The binder covered a β-sheet face rich in aromatic side chains, along with the charged and nonpolar loops at its rim, on a cold-shock domain (CSD) protein from Sphingobacteriaceae. All structures and binding outcomes described here were computed, not measured.

Target sequence: MYTGVIKWYNPIRGFGFIAPDGGKEMVYADNQKLIGIYRRSLVVGTKVRFDLEQGQVGCQATNIVVLNMGFD

Starting 88-residue minibinder: SMEKYLELFKSFDEHKLDEFLKKFEEILKEVEVKDIKEADEELIKFMFRVARMAEERKDSDPELSKRLLQLLTDLIPIFNRVVAEKLQ

Binder helix 3 lay across target Phe15, Phe17 and Tyr28 and reached the loops bearing Met26 and Val57, while helix 4 covered target Trp8 and Arg13. Each mutant was made from the running best and compared with it, and changes were carried forward only where stated.

Asp40His with Phe79Tyr was predicted to weaken binding. Binder Asp40 had formed a salt bridge with target Arg13, which binder Phe79 only grazed. The mutant could not be placed reliably on the target. A mostly uncharged histidine would be expected to lose the ion pair, although the two changes were not separated.

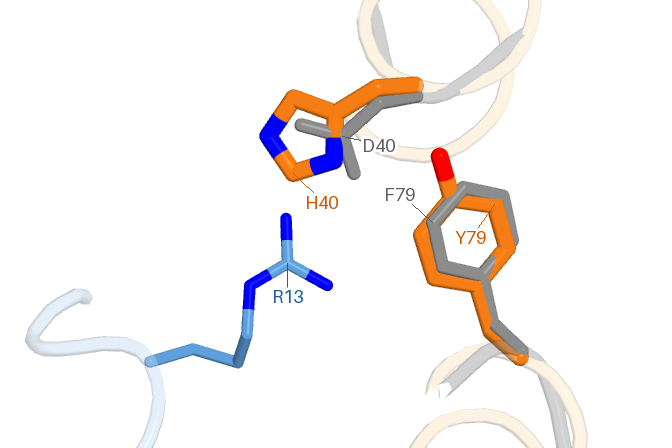
Asp40His and Phe79Tyr near target Arg13, overlaid on the earlier pose, with old side chains gray, new ones orange and target residues blue. Only one of the repeated predictions is pictured each time, with dashes for its possible hydrogen bonds; the description keeps to bonds found in a majority of the models.

Phe48Glu with Leu69Tyr gave a far poorer predicted binder. Binder Phe48 had nestled among target Phe17, Met26, Val27, Tyr28, Val57 and Gly58, whereas binder Leu69 merely brushed target Lys7 and Trp8. No dependable binding mode emerged. Placing a carboxylate in this largely nonpolar patch may have been costly, but a contribution from the tyrosine could not be excluded.

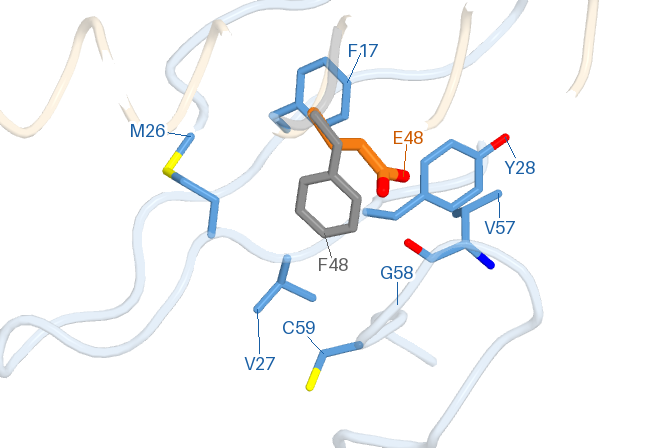
Phe48Glu overlaid on the earlier pose, among target Phe17, Met26, Tyr28 and Val57.

Glu55Ile and Leu72Val together lowered predicted affinity. Binder Glu55 had rested against target Met26, and binder Leu72 against target Trp8 and Phe17. The mutant's position was uncertain, leaving its contacts unknown. Valine may have been too short to span the two rings, or the exposed edge at position 55 may have suited glutamate better.

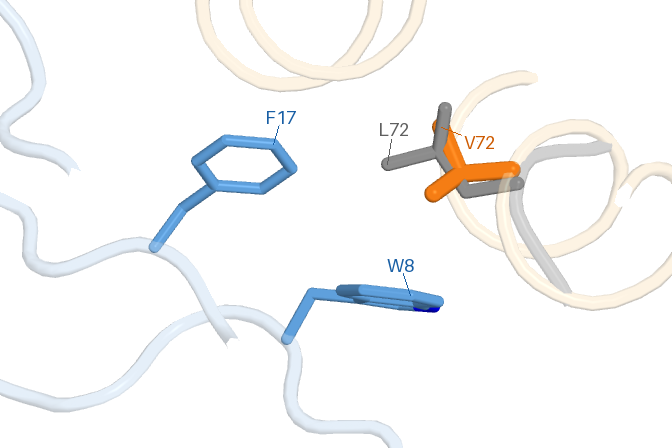
Leu72Val superimposed on the earlier pose, beside target Trp8 and Phe17.

Glu41Ile with Arg52Gly was predicted to be beneficial, and this mutant became the running best. Binder Glu41 had lacked a consistent partner, whereas Ile41 lay against target Gln56. Binder Arg52 had paired with target Glu25 and leaned on Met26, while glycine kept only a glancing contact with the methionine. The added nonpolar contact may have outweighed the lost salt bridge, but neither change could be credited alone.

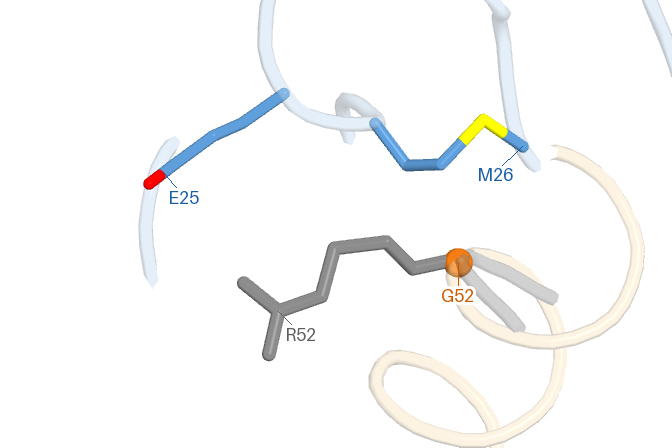
Arg52Gly next to target Glu25 and Met26.

Ile41Glu with Ile76Phe was predicted to be strongly deleterious. The first change removed the isoleucine that met target Gln56. The second put a bulky ring where binder Ile76 had fitted against target Trp8, Asn10 and Arg13. No reliable complex was obtained, so lost packing on helix 3 and crowding on helix 4 both remained possible causes.

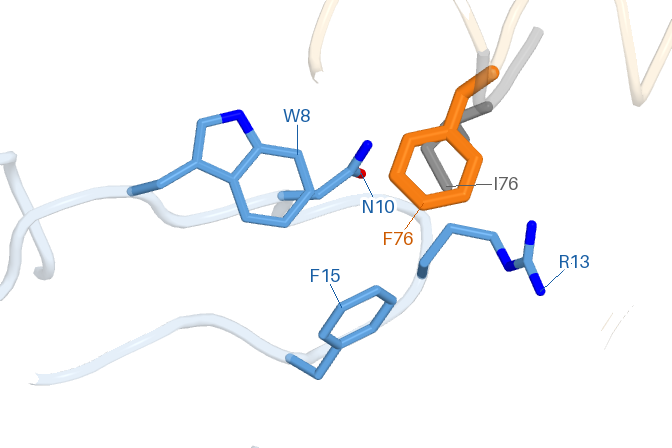
Ile76Phe with target Trp8, Asn10, Arg13 and Phe15.

With Pro77Glu and Asn80Asp, predicted affinity rose, and both changes were kept. Binder Asn80 had only skimmed target Arg13, but Asp80 formed a salt bridge with it. Position 77 had no persistent target contact before or after, though removing a proline may have regularized helix 4. On helix 3, Phe48 picked up contact with target Tyr28, and Ala51 with target Met26. Charge pairing and helix geometry could each have contributed.

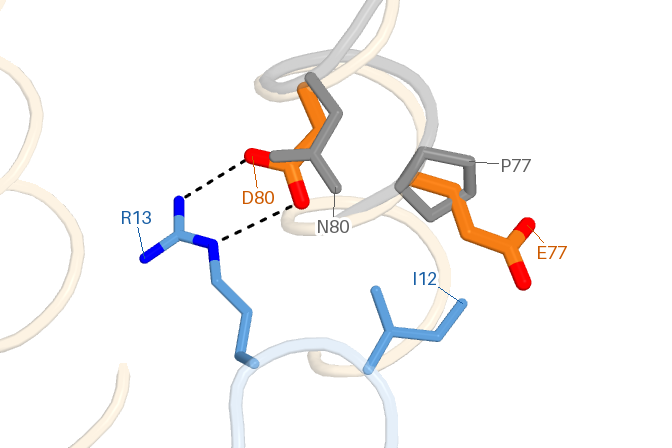
Asn80Asp and Pro77Glu shown with target Ile12 and Arg13.

The mutant carrying Glu55His and Phe79Tyr was a poorer predicted binder. Binder Glu55 had touched target Ala19 and Met26, and histidine retained only Met26. Binder Tyr79, like the phenylalanine, hardly reached target Arg13. A like-charge approach between binder Lys58 and target Lys7 disappeared without net benefit. An acid at position 55 may have better suited the neighborhood of these lysines.

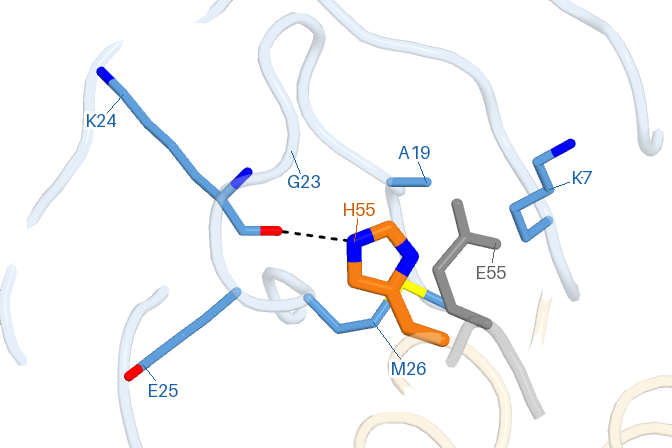
Glu55His amid target Lys7, Ala19, Glu25 and Met26.

Ile44Leu with Phe79Tyr was predicted to be neutral. Binder Leu44 kept the isoleucine's contacts with target Tyr28 and Val57 but not Phe15, and binder Phe48 drew away from target Met26 and Val27. Binder Tyr79 again stayed at the fringe of target Arg13. Its apparent tolerance here suggested, without proving, that Asp40His and Glu55His had driven the earlier losses.

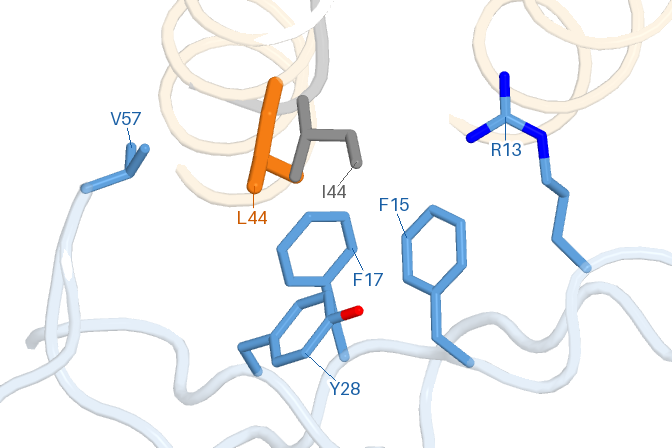
Ile44Leu facing target Phe15, Tyr28 and Val57.

Lys45Arg left predicted affinity essentially unchanged. Both side chains lay on target Val57, and arginine added a hydrogen bond to the backbone of target Gln56. Such a bond at the rim competes with water, which may explain why it brought no clear gain.

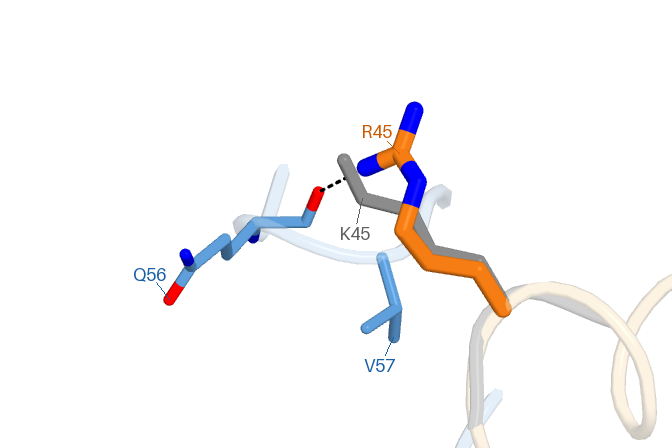
Lys45Arg alongside target Gln56 and Val57.

Predicted affinity fell when Met47Tyr was combined with Ile76Val. Binder Met47 had spanned target Trp8, Phe15 and Phe17, but tyrosine lost Trp8. Binder Val76 preserved the contacts with target Trp8, Arg13 and Phe15. Elsewhere, binder Ile41 parted from target Gln56, and binder Ile44 from target Phe15 and Tyr28, as though a rigid ring in place of the pliable methionine had shifted helix 3.

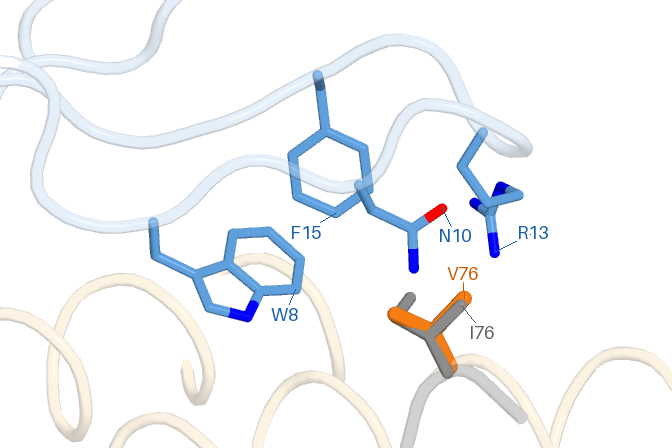
Ile76Val among target Trp8, Asn10, Arg13 and Phe15.

Phe48Arg was predicted to strengthen binding greatly and was carried forward. Arginine retained the phenylalanine's contacts with target Phe17, Met26, Gly58 and Cys59 while giving up Val27 and Tyr28. It added a salt bridge to target Glu25 and hydrogen bonds to the backbones of target Met26 and Val57. The site appeared to suit a long aliphatic stem tipped with a positive group able to engage both loops.

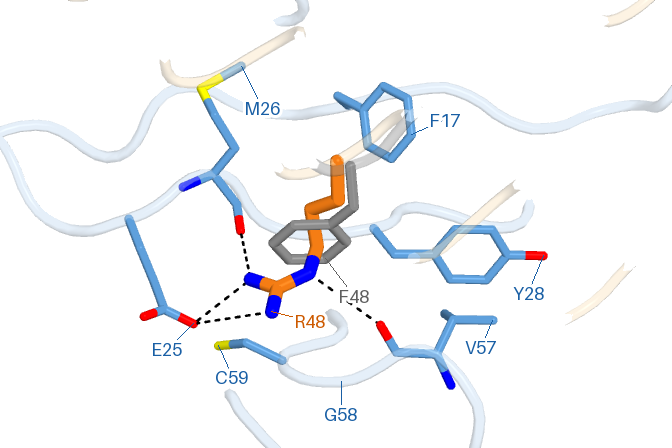
Phe48Arg surrounded by target Phe17, Glu25, Met26, Val57, Gly58 and Cys59.

Ile76Val alone was predicted to be neutral. The smaller side chain still met target Trp8 and Arg13, although it no longer reached Phe15. This pointed to Met47Tyr as the likelier liability in the earlier pair, with the caveat that the running best had since acquired Arg48.

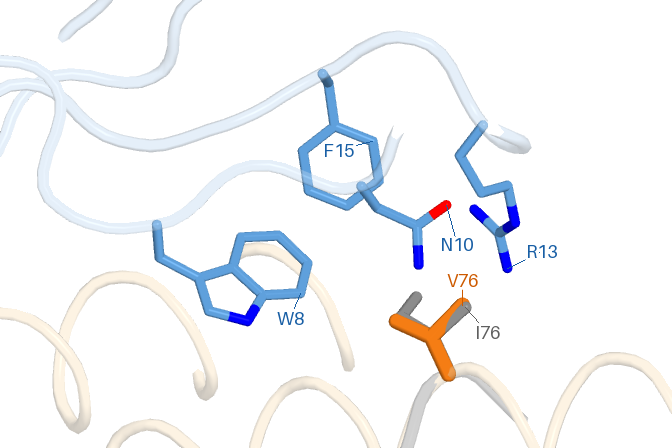
Ile76Val beside target Trp8, Asn10, Arg13 and Phe15.

Ile44Val with Leu69Tyr gave a comparable predicted binder. Binder Val44 maintained the contacts with target Phe15, Tyr28 and Val57. Binder Leu69 had touched target Trp8 and made a backbone hydrogen bond to it, whereas tyrosine lay against target Lys7 and Trp8 without that bond. Binder Lys58 also moved away from target Lys7, so small gains and losses may have cancelled.

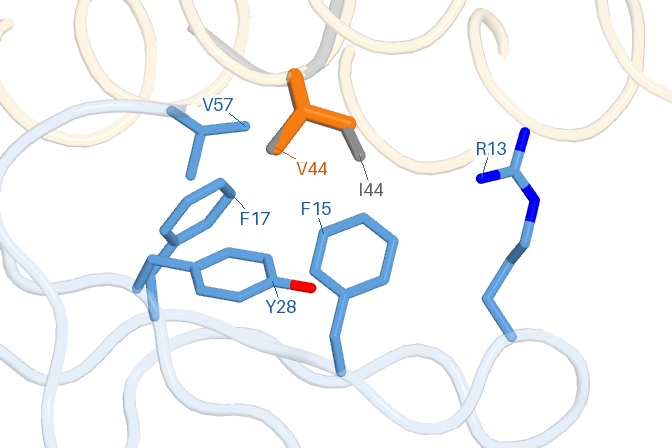
Ile44Val opposite target Phe15, Tyr28 and Val57.

Gly52Tyr had no appreciable effect on predicted affinity. Where glycine had scarcely reached target Met26, tyrosine stretched over target Lys24, Glu25 and Met26. The broader contact did not account for the outcome, unless covering this charged loop was simply worth little.

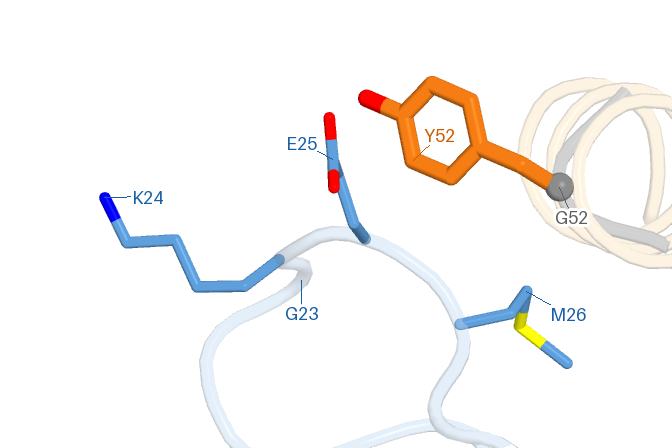
Gly52Tyr by the target loop from Gly23 to Met26.

Ala51Ser with Leu72Lys was predicted to weaken binding severely. Binder Ala51 had sat against target Phe17 and Met26, and binder Leu72 against target Trp8 and Phe17. The mutant had no well-defined placement. Both changes brought polar groups into the nonpolar center, where shedding water would probably be costly, but their separate effects were unresolved.

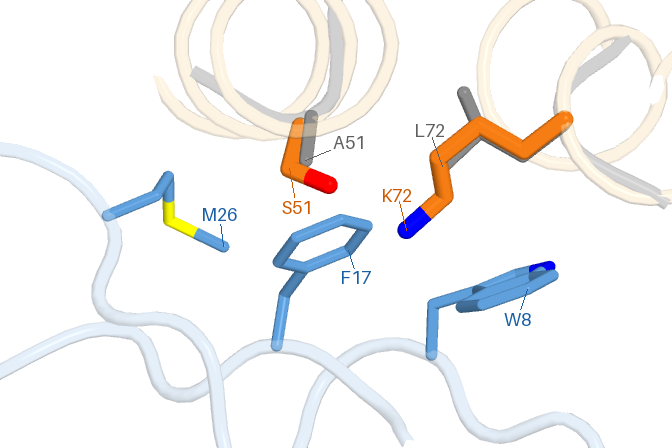
Leu72Lys and Ala51Ser mapped onto the earlier pose, with target Trp8, Phe17 and Met26.

Gly52Met with Ile76Gln was predicted to be deleterious. Binder Met52 covered target Lys24, Glu25 and Met26, as the tolerated tyrosine had. Binder Gln76 kept target Arg13 but lost Trp8 and Phe15, and binder Arg48 lost its hydrogen bond to the target Val57 backbone. Reduced nonpolar packing at position 76 was the more plausible cause, though it was not isolated.

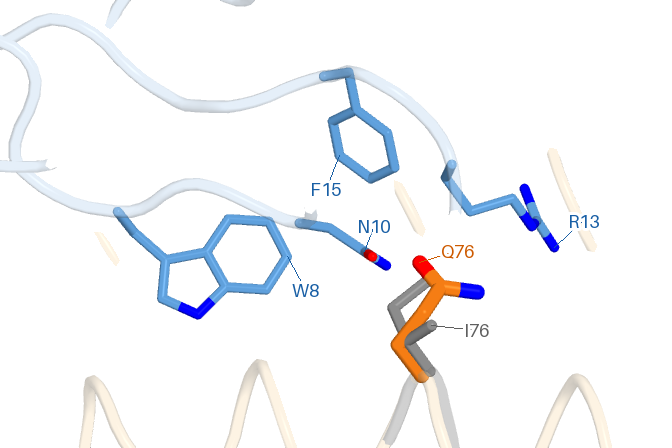
Ile76Gln near target Trp8, Asn10, Arg13 and Phe15.

With Ile44Phe, predicted affinity fell sharply. The ring kept the isoleucine's contacts with target Phe15, Tyr28 and Val57 and also reached Phe17. However, binder Ile41 separated from target Gln56, and binder Arg48 no longer rested on target Met26. Since leucine and valine had been tolerated here, phenylalanine was probably too bulky for helix 3 to seat closely.

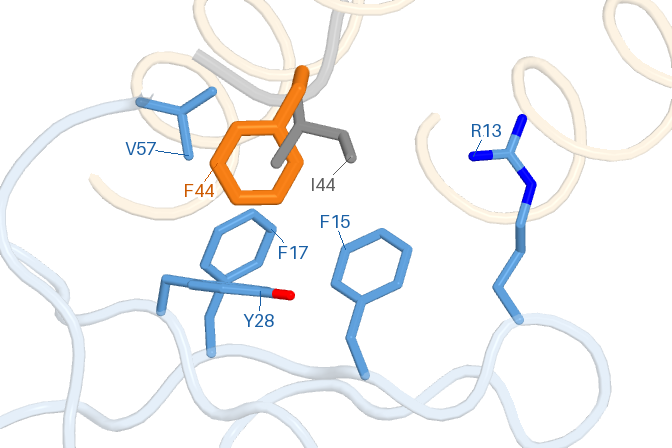
Ile44Phe with target Phe15, Phe17, Tyr28 and Val57.

The best design overall combined Glu41Ile, Phe48Arg, Arg52Gly, Pro77Glu and Asn80Asp. It was a far better predicted binder than the starting design, and its interface was modelled with confidence.

Final sequence: SMEKYLELFKSFDEHKLDEFLKKFEEILKEVEVKDIKEADIELIKFMRRVAGMAEERKDSDPELSKRLLQLLTDLIEIFDRVVAEKLQ

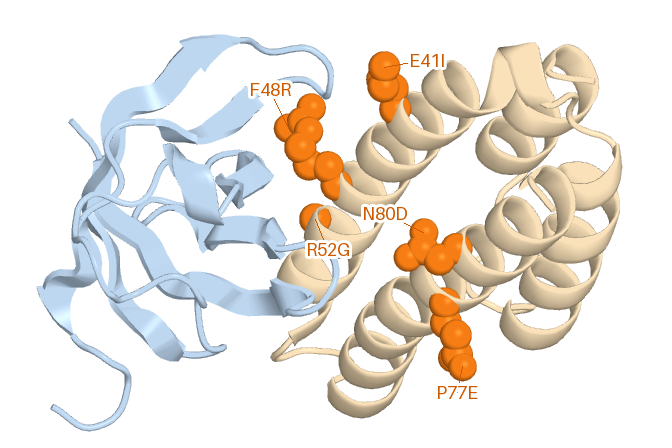
The whole final complex, with the target pale blue, the binder pale orange and side chains that differ from the start as orange spheres.

The predictions favored a binder that covered target Trp8, Phe15, Phe17 and Tyr28 with nonpolar, nonaromatic side chains: isoleucine, leucine or valine at 44, methionine at 47, alanine at 51, leucine at 72, and isoleucine or valine at 76. Around this center they favored complementary charges, most clearly binder Arg48, which paired with target Glu25 and bonded to the neighboring loop backbones. In the best design, binder Asp40 and Asp80 also flanked target Arg13, and binder Glu55 paired with target Lys7. Binder Ile41 and Lys45 covered target Gln56 and Val57, and binder Thr73 hydrogen-bonded to target Trp8.

Extra contacts from binder positions 45 and 52 brought no clear predicted gain. The predictions argued most directly against a bulky ring at 44. On the weaker evidence of paired changes, they also disfavored rings at 47 and 76, an acid at 48, polar side chains at 51, 72 and 76, a shorter side chain at 72, and removal of the acids at 40 and 55.